The target is the biotin carboxyl carrier protein of acetyl-CoA carboxylase from Nitrospirota: MNIDEIKEIIAVLKNSGIVEFELEKAGVKVRIKRGKEAWVGSNENDASGNRNPFSGENKAAGQERPAQEVKNLQNKTLIKSPIVGTFYRSPSPDAEPYMEVGSIVKKGQIVCIIEAMKLMNEIESETDGKVVEILAENAHPVEYGEPLFVLEPI

The starting design is a 65-residue minibinder: SPKKKKLTMKITPANDPDDYLYVEIEWVGDPEEVEKLVEAIIESAKDMFPDLGDVKVHIKFEEEN

Structure prediction before any mutation:
């Protein structure tokens, strides 16, 4: 795959109305999609046999709640590294860390950087929670699936 | 045996979250084979959004074992 060809294709996407492009050459497949596509057919009311049979929870026919007195020692969740790379707690050496132990994080919030293949990957929390522990060490390598943070429900 | 790999990227300008590039790359071989390609895509995306300053890049890498 010639890098100059890829640069030319992206430049064409910049100046055209093309929203999706796919190229496969020499065993490498590249697909590029621009996200400004309008969603015009997403009316909820397709008039129709919308078969959403369960809009609510279960019936409350005198049933009891689950035991809410359960110990919450198993309610903790882990944020794991999606790639092999170098873990950083901040976006740069001079910047403040994204978070510390005790920080409250929301779903989609950036929690760290994993540098891999010369790329800085911002890692997002998948859930809301409170940071209980930071398991990875700044500027140290981490493996795929290695736990980075321990969260607990708020 | 060669493992199939997939890398996806979402490149978003810092000042315009409604305008982004979504990139998927699939290949068989070492990650370094696409490293220069990924760098070139990111550099070209920066040119696509010149008025917006930096771009944010979210990358997900998958490997078939």
């Amino acid at each position: 795959m010639n890098i100059d060809e890829i640069k030319e294709i992206i430049a064409v996407l910049k100046n055209s109305g093309i929203v999706e492009f796919e190229l496969e050459k020499a065993g490498v497949k590249v697909r590029i999609k621009r996200g400004k596509e309008a969603w015009v057919g997403s009316n909820e009311n397709d008039a129709s046999g919308n078969r959403n049979p369960f809009s609510g929870e279960n019936k409350a026919a005198g049933q009891e709640r689950p035991a809410q007195e359960v110990k919450n020692l198993q309610n903790k969740t882990l944020i794991k590294s999606p790639i092999v790379g170098t873990f950083y707690r901040s976006p740069s050496p001079d910047a403040e860390p994204y978070m510390e132990v005790g920080s409250i994080v929301k779903k989609g919030q950036i929690v760290c950087i994993i540098e891999a293949m010369k790329l800085m990957n911002e890692i997002e929390s998948e859930t809301d929670g409170k940071v209980v522990e930071i398991l990875a060490e700044n500027a140290h390598p981490v493996e795929y699936g290695e736990p980075l943070f321990v969260l607990e429900p708020i | 045996s060669p493992k199939k790999k997939k890398l996806t990227m979402k490149i978003t300008p810092a000042n315009d979250p409604d305008d982004y590039l979504y990139v998927e790359i699939e290949w068989v071989g070492d990650p370094e084979e696409v490293e220069k390609l990924v760098e070139a895509i990111i550099e070209s995306a920066k040119d696509m959004f010149p008025d917006l300053g930096d771009v944010k890049v979210h990358i997900k890498f998958e490997e078939e074992n």

The site takes in the target's N-terminal helix, a strand running from V28 to G35, and a surface around P82 and M117 to E126. All structures and binding outcomes described here are computed, not measured.

The first design changes I25L and E26K in the binder's second strand, A40K in its helix and F49H in a loop. The starting binder has no reliable placement on the target, so these residues have no known partners. The set is predicted to diminish binding. The variant also lacks a settled position, leaving no contacts to explain the result.

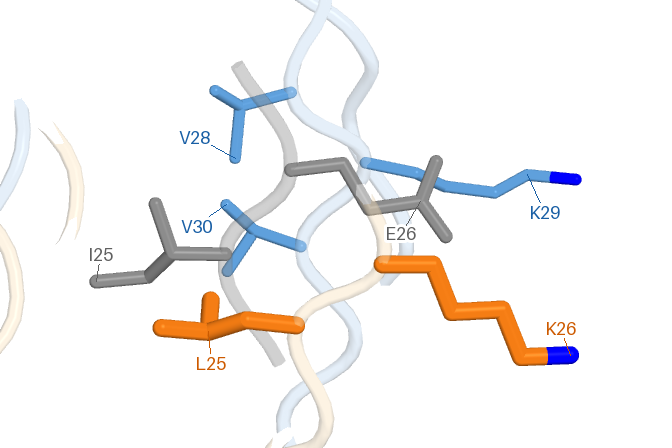
Changes E26K and I25L near target V28, K29 and V30, with old side chains gray, new ones orange and target residues blue. Here and below, any dashes link polar atoms that lie close in one sampled model; the discussion ignores those that don't recur across predictions.

Again from the start, with no contacts to go by, the next design combines L37Y in the helix with K56R, H58R and K60R in the third strand. This is predicted to be advantageous, and it becomes the current lead. The binder now docks convincingly. Y37 hydrogen-bonds to the backbone of target M1 and rests against N2, I3, I6 and V28. R56 lies against target E122, R58 forms salt bridges with E122 and E124, and R60 forms one with E124. Arginines plausibly suit this acidic strand, though the credit belongs to the whole set.

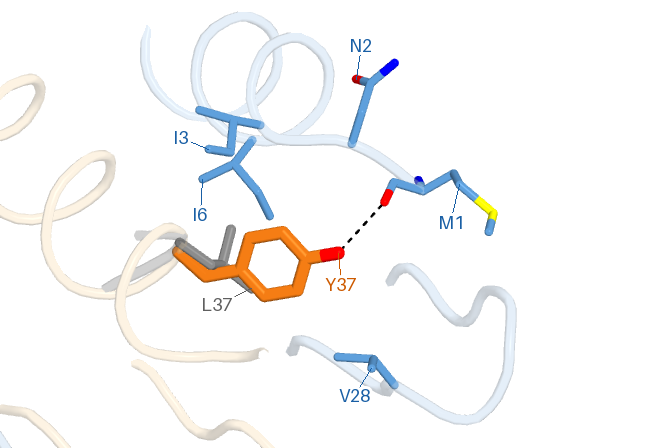
L37Y beside target M1, N2, I3, I6 and V28, with the old binder superimposed on the new pose.

I42L alters a helix residue that touches target M117. The change is predicted to boost binding and is carried forward. L42 reaches target L119 as well as M117, and binder V38 now meets target I83, while a few third-strand contacts fall away. Leucine branches farther from the backbone than isoleucine, which probably fits this hydrophobic patch better.

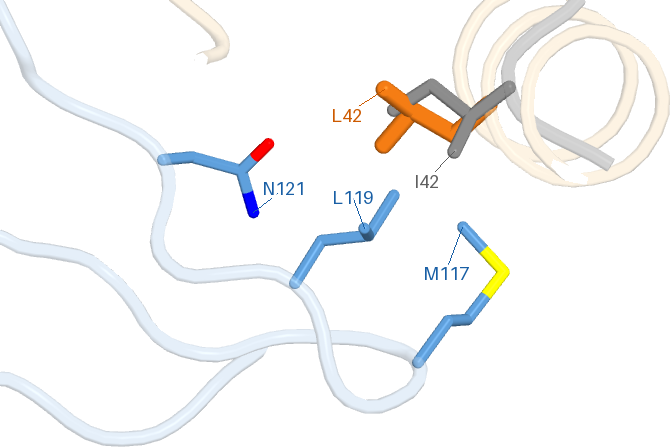
I42L with target M117, L119 and N121.

D18K reverses the charge of a loop residue whose backbone hydrogen-bonds to target K36 and E37. It is predicted to be severely damaging. K18 keeps the bond to E37 and leans against it, but loses the bond to K36, and binder E24 loses its salt bridge to target R31. A positive charge may be unwelcome near the target's basic R34 and K36.

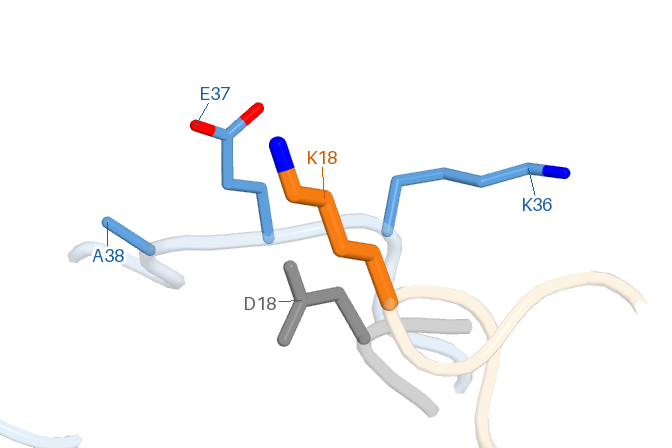
D18K with target K36, E37 and A38.

The next design joins W27V, S44F, V57N and R58Q. In the current lead, W27 touches target V28, S44 touches I10, V57 sits against N121 while pairing with the backbone of E122, and R58 forms a salt bridge to E122. Predicted binding is greatly diminished. V27 still meets V28, F44 spreads across I10, A11 and K14, and N57 hydrogen-bonds to N121, but Q58 only grazes the target. The lost charge pair and the added bulk at 44 are both possible causes.

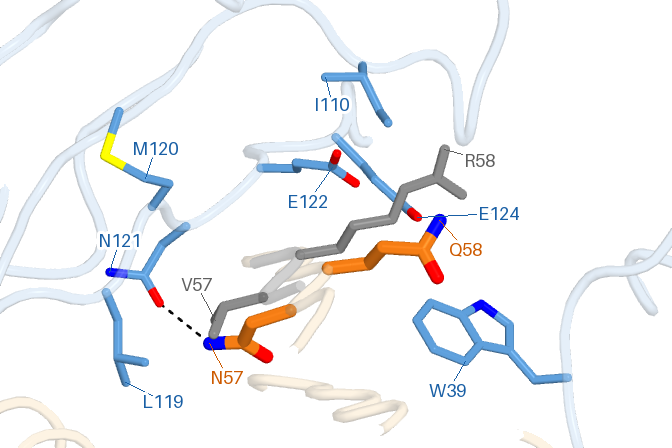
V57N and R58Q with target N121, E122, E124 and their neighbors.

D19P, L21F, Y22H and A40L come together. D19 forms salt bridges with target R34 and K36, L21 contacts I32, Y22 pairs with the backbone of K33, and A40 lies against K7. The combination is predicted to be highly damaging, and no dependable complex remains. Proline removes the acidic group at 19, and larger residues at 21 and 40 may crowd the interface, but these effects cannot be separated.

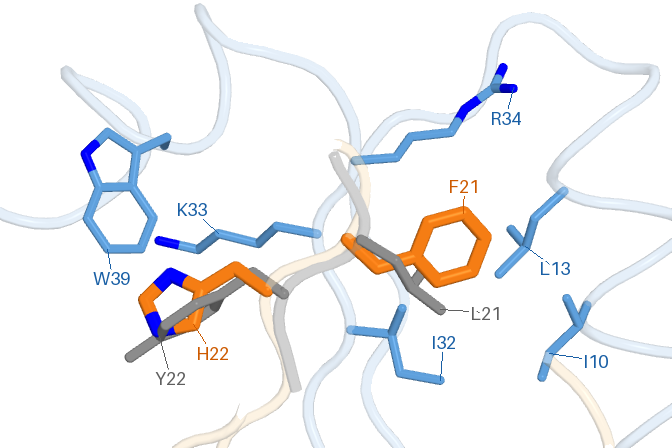
Y22H and L21F near target I10, I32, K33 and R34.

M48L changes a helix residue that lies against target I10, K14 and R34. It is predicted to diminish binding. L48 keeps K14 and R34 but loses I10, and binder L21 parts from target I32. Methionine's longer, flexible chain may span these residues more easily in this lead.

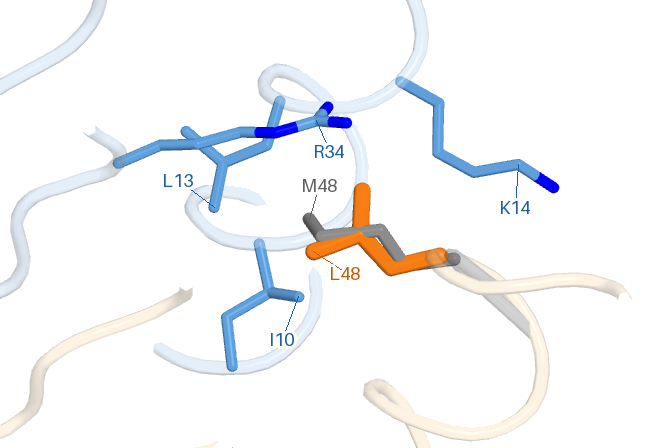
M48L with target I10, L13, K14 and R34.

M48L is next combined with K6R, in the first strand and without a lasting target partner, and P31E, at a loop residue that just brushes target V28. This design is predicted to be damaging. R6 stays clear of the target, E31 meets target Y144, and L48 retains all of methionine's partners. The contacts do not account for the decline.

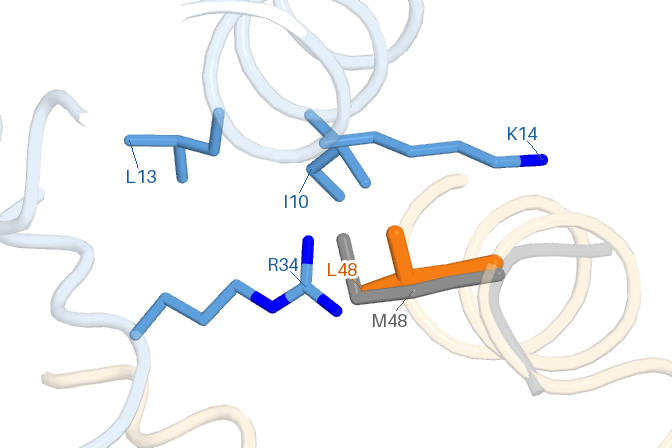
M48L, in the combined design, with target I10, L13, K14 and R34.

Another design puts M48L with Y37L, I59M and F61L. Y37 anchors at the target's N-terminus, I59 touches P82 and N121 while pairing with the backbone of E122 and E124, and F61 rests on K80. The changes are predicted to be tolerated, with no clear gain, so the current lead stays. L37 keeps only I6, while L48 keeps its partners, M59 adds I83 and L61 moves to P82. Gains and losses may cancel; an aromatic residue at 37 appears dispensable in this combination.

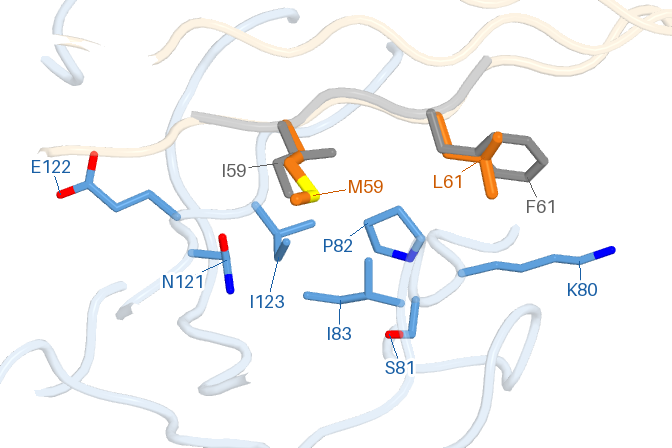
I59M and F61L with target K80, P82, I83 and N121 to I123.

M48A cuts back the side chain that spans target I10, K14 and R34. The model predicts diminished binding. A48 offers only a backbone hydrogen bond to target K14, and binder D19, L21 and Y37 also lose contacts. Alanine is probably too small to fill this space.

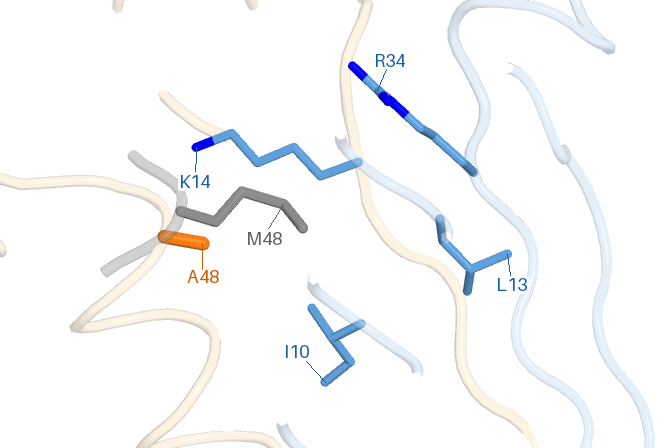
M48A with target I10, L13, K14 and R34.

The following design carries K10L, D18E and Y37W. Binder K10 has no regular target partner, D18 bonds to the backbone of target K36 and E37, and Y37 covers M1, I3, I6 and V28. Together they are predicted to boost binding, making this the current lead. W37 keeps the hydrogen bond to M1 and touches I6 and V28, while binder L10 stays off the target. E18 lies against target E37 despite their like charges. Binder Y20 gains target K33 and R34, and V34 gains Y144, although M48 leaves I10. A small reseating of the binder may explain the benefit, which cannot be assigned to one change.

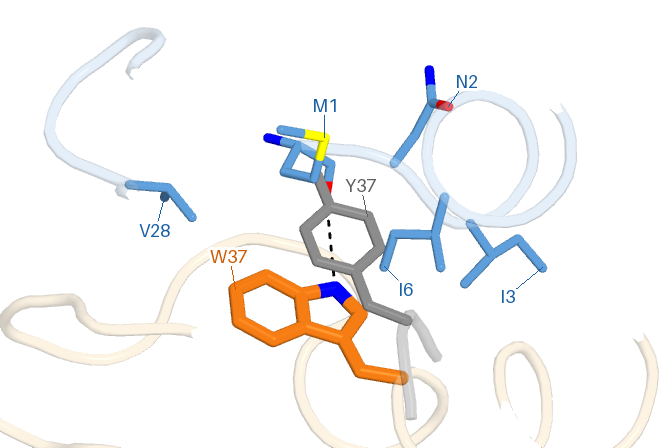
Y37W with target M1, N2, I3, I6 and V28.

K6R, E24H and I59M follow. K6 makes no steady contact, E24 pairs with the backbone of target R31, and I59 lies against P82, N121 and I123. This trio is predicted to diminish binding sharply. Yet R6 remains away from the interface, H24 keeps the backbone bond, and M59 keeps its partners and adds I83. Losing an acid near R31 may contribute, but the contacts do not explain so large a fall.

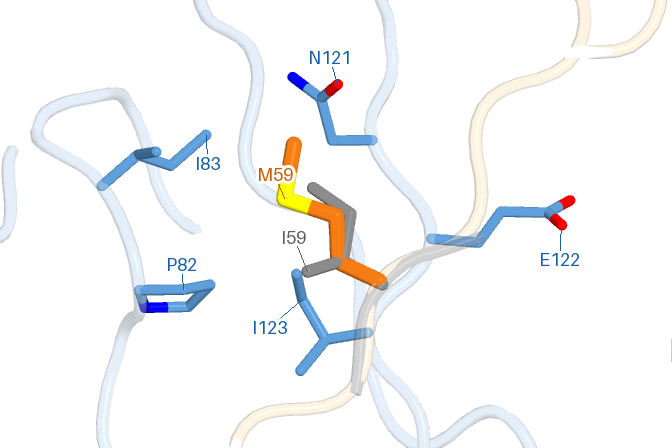
I59M with target P82, I83, N121, E122 and I123.

M48L is now made alone in the current lead, where methionine touches target K14 and R34. Here it is predicted to be tolerated, leaving binding about level, and it is not adopted. L48 trades R34 for I10, and binder W37 loses its hydrogen bond to target M1. The cost of leucine at 48 thus seems to depend on the rest of the binder.

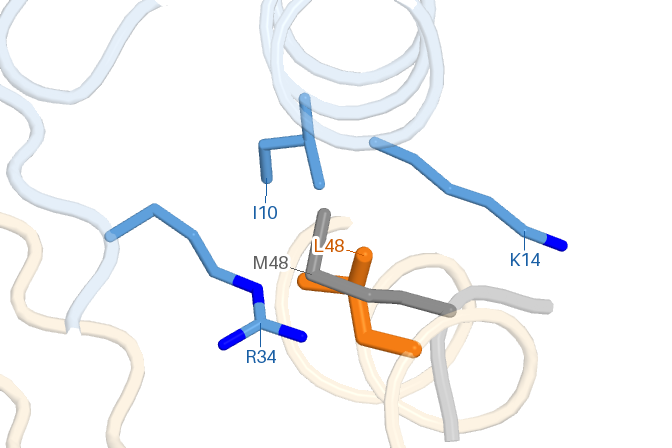
M48L in the W37 design, with target I10, K14 and R34.

E18V, Y20F and L21G alter the entry to the second strand. E18 touches target E37, Y20 lies along K33 to G35 and bonds to the backbone of G35, and L21 contacts target I10. A large loss of binding is predicted, with no well-defined docking. Glycine removes a hydrophobic side chain and may loosen the strand, though the lost acid or hydroxyl could matter too.

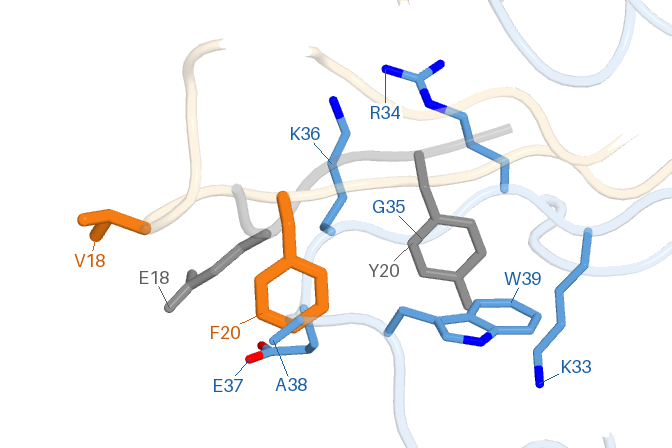
Y20F and E18V near target K33 to W39, with the variant superimposed on the lead's pose.

I59T puts a smaller, polar residue where isoleucine meets target P82, N121 and I123. It is predicted to be damaging. T59 keeps the backbone pairing and P82 and hydrogen-bonds to N121, but no longer reaches I123. The new bond apparently does not repay the lost hydrophobic contact.

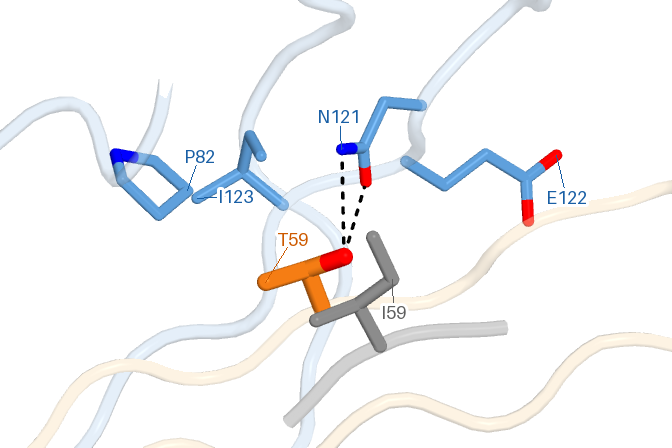
I59T with target P82, N121, E122 and I123.

The next design combines P17A, R60H and E63K. P17 is a loop residue without a stable partner, whereas R60 forms a salt bridge with target E124 and E63 forms one with K80. These changes are predicted to diminish binding drastically, and the binder's placement becomes uncertain. Histidine is shorter and mostly neutral, and lysine at 63 would face another lysine, so broken charge pairs are a likely cause.

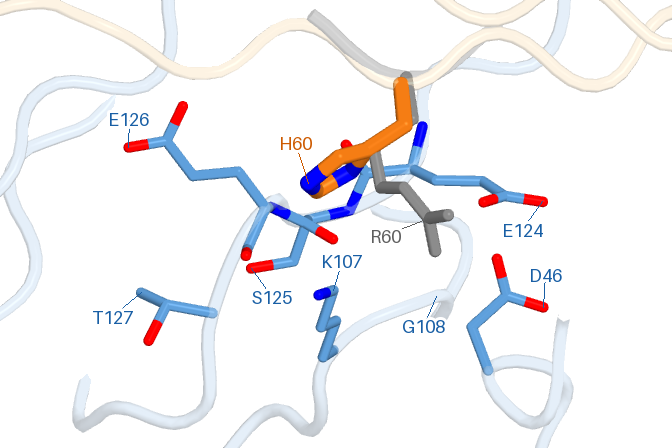
R60H near target K107, E124 and E126, with the variant superimposed on the lead's pose.

E24R, L42P, F61M and E62D affect both strands at the interface and the helix. E24 pairs with target R31, L42 touches M117 and L119, F61 lies against K80, P82 and Y144, and E62 forms a salt bridge with K107. The group is predicted to be very damaging, and no credible complex forms. Proline could disrupt the helix and R24 could repel R31, but neither is tested alone.

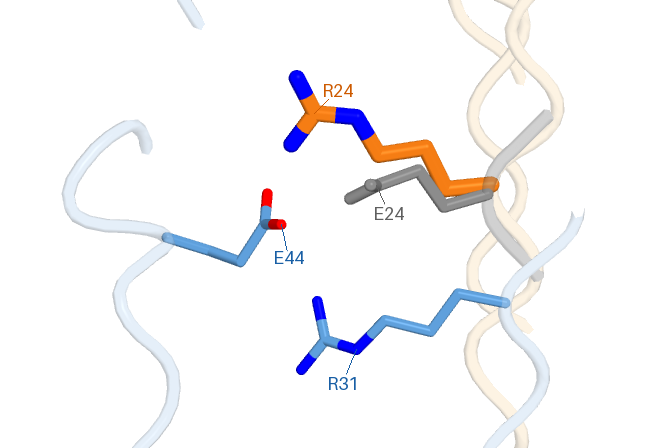
E24R near target R31 and E44, with the variant superimposed on the lead's pose.

In the design with Y22G, S44H, R56Y and V57L, the old residues contact target K33, I10, E122 and N121, respectively. Predicted binding is heavily diminished, and the binder has no reliable position. Glycine may weaken strand pairing, histidine may crowd I10, and tyrosine cannot replace the salt bridge from R56 to E122.

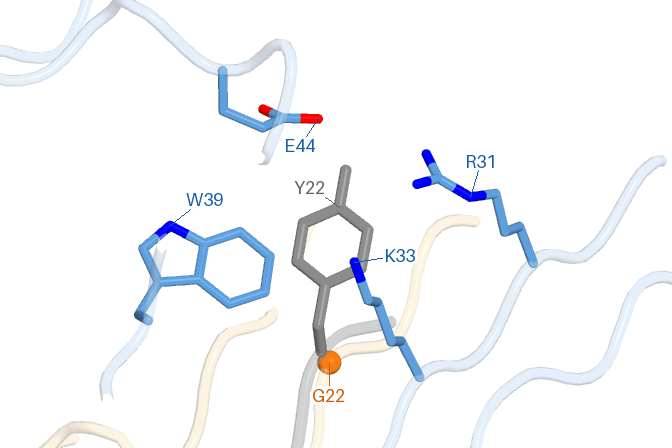
Y22G near target R31, K33, W39 and E44, with the variant superimposed on the lead's pose.

E24H, on its own, replaces the glutamate that pairs with the backbone of target R31. The change is predicted to be damaging. H24 preserves that hydrogen bond, which points to the side chain. A negative charge probably suits the basic R31, although the current lead shows no steady salt bridge there.

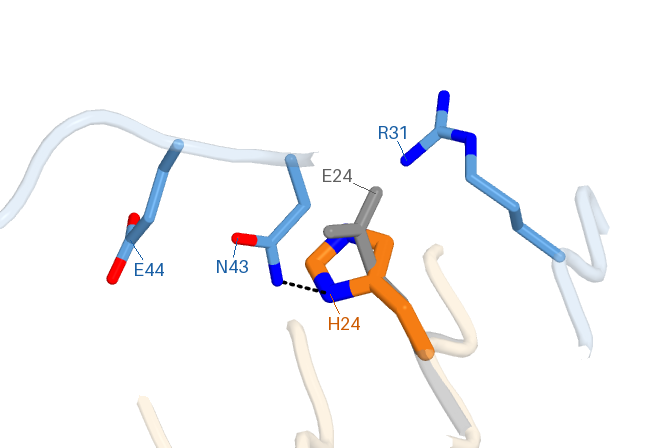
E24H with target R31, N43 and E44.

The best design overall carries K10L, D18E, L37W, I42L, K56R, H58R and K60R. It has a confidently modelled interface and is predicted to bind far better than the start: SPKKKKLTMLITPANDPEDYLYVEIEWVGDPEEVEKWVEAILESAKDMFPDLGDVRVRIRFEEEN

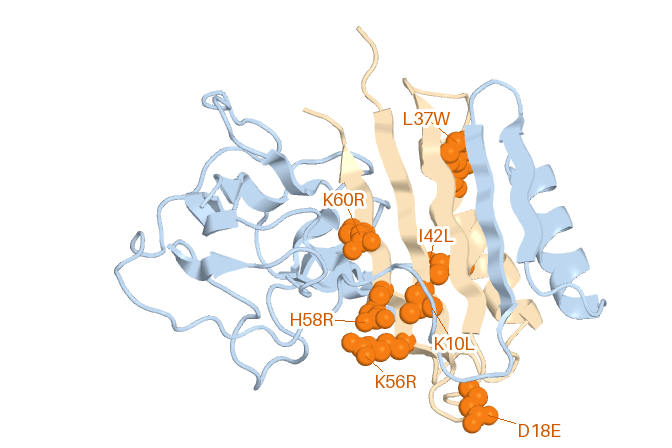
The final complex, with the target pale blue, the binder pale orange and side chains that differ from the start as orange spheres.

For this target, the predictions favor a binder that pairs with the backbone of two strands and lays a helix against hydrophobic patches. Binder positions 20 to 26 run along target K29 to G35, a basic stretch that appears to prefer acids at 18, 19 and 24. Positions 57 and 59 pair with target E122 and E124. Arginines at 56, 58 and 60 complement those glutamates, while E62 and E63 meet target K107 and K80.

Among the nonpolar contacts, the predictions favor leucine at 42 against target M117 and L119, isoleucine at 59 against P82 and I123, and methionine at 48, where leucine is sometimes tolerated. Both improved designs that alter 37 place an aromatic residue by the target's N-terminus, though its separate contribution is unknown. The changes to avoid are lysine at 18, histidine at 24, alanine at 48 and threonine at 59. On weaker evidence from combined changes, the predictions also disfavor glycine in the second strand, proline at 19 or 42, bulky residues at 40 or 44, and removing the third strand's charge pairs.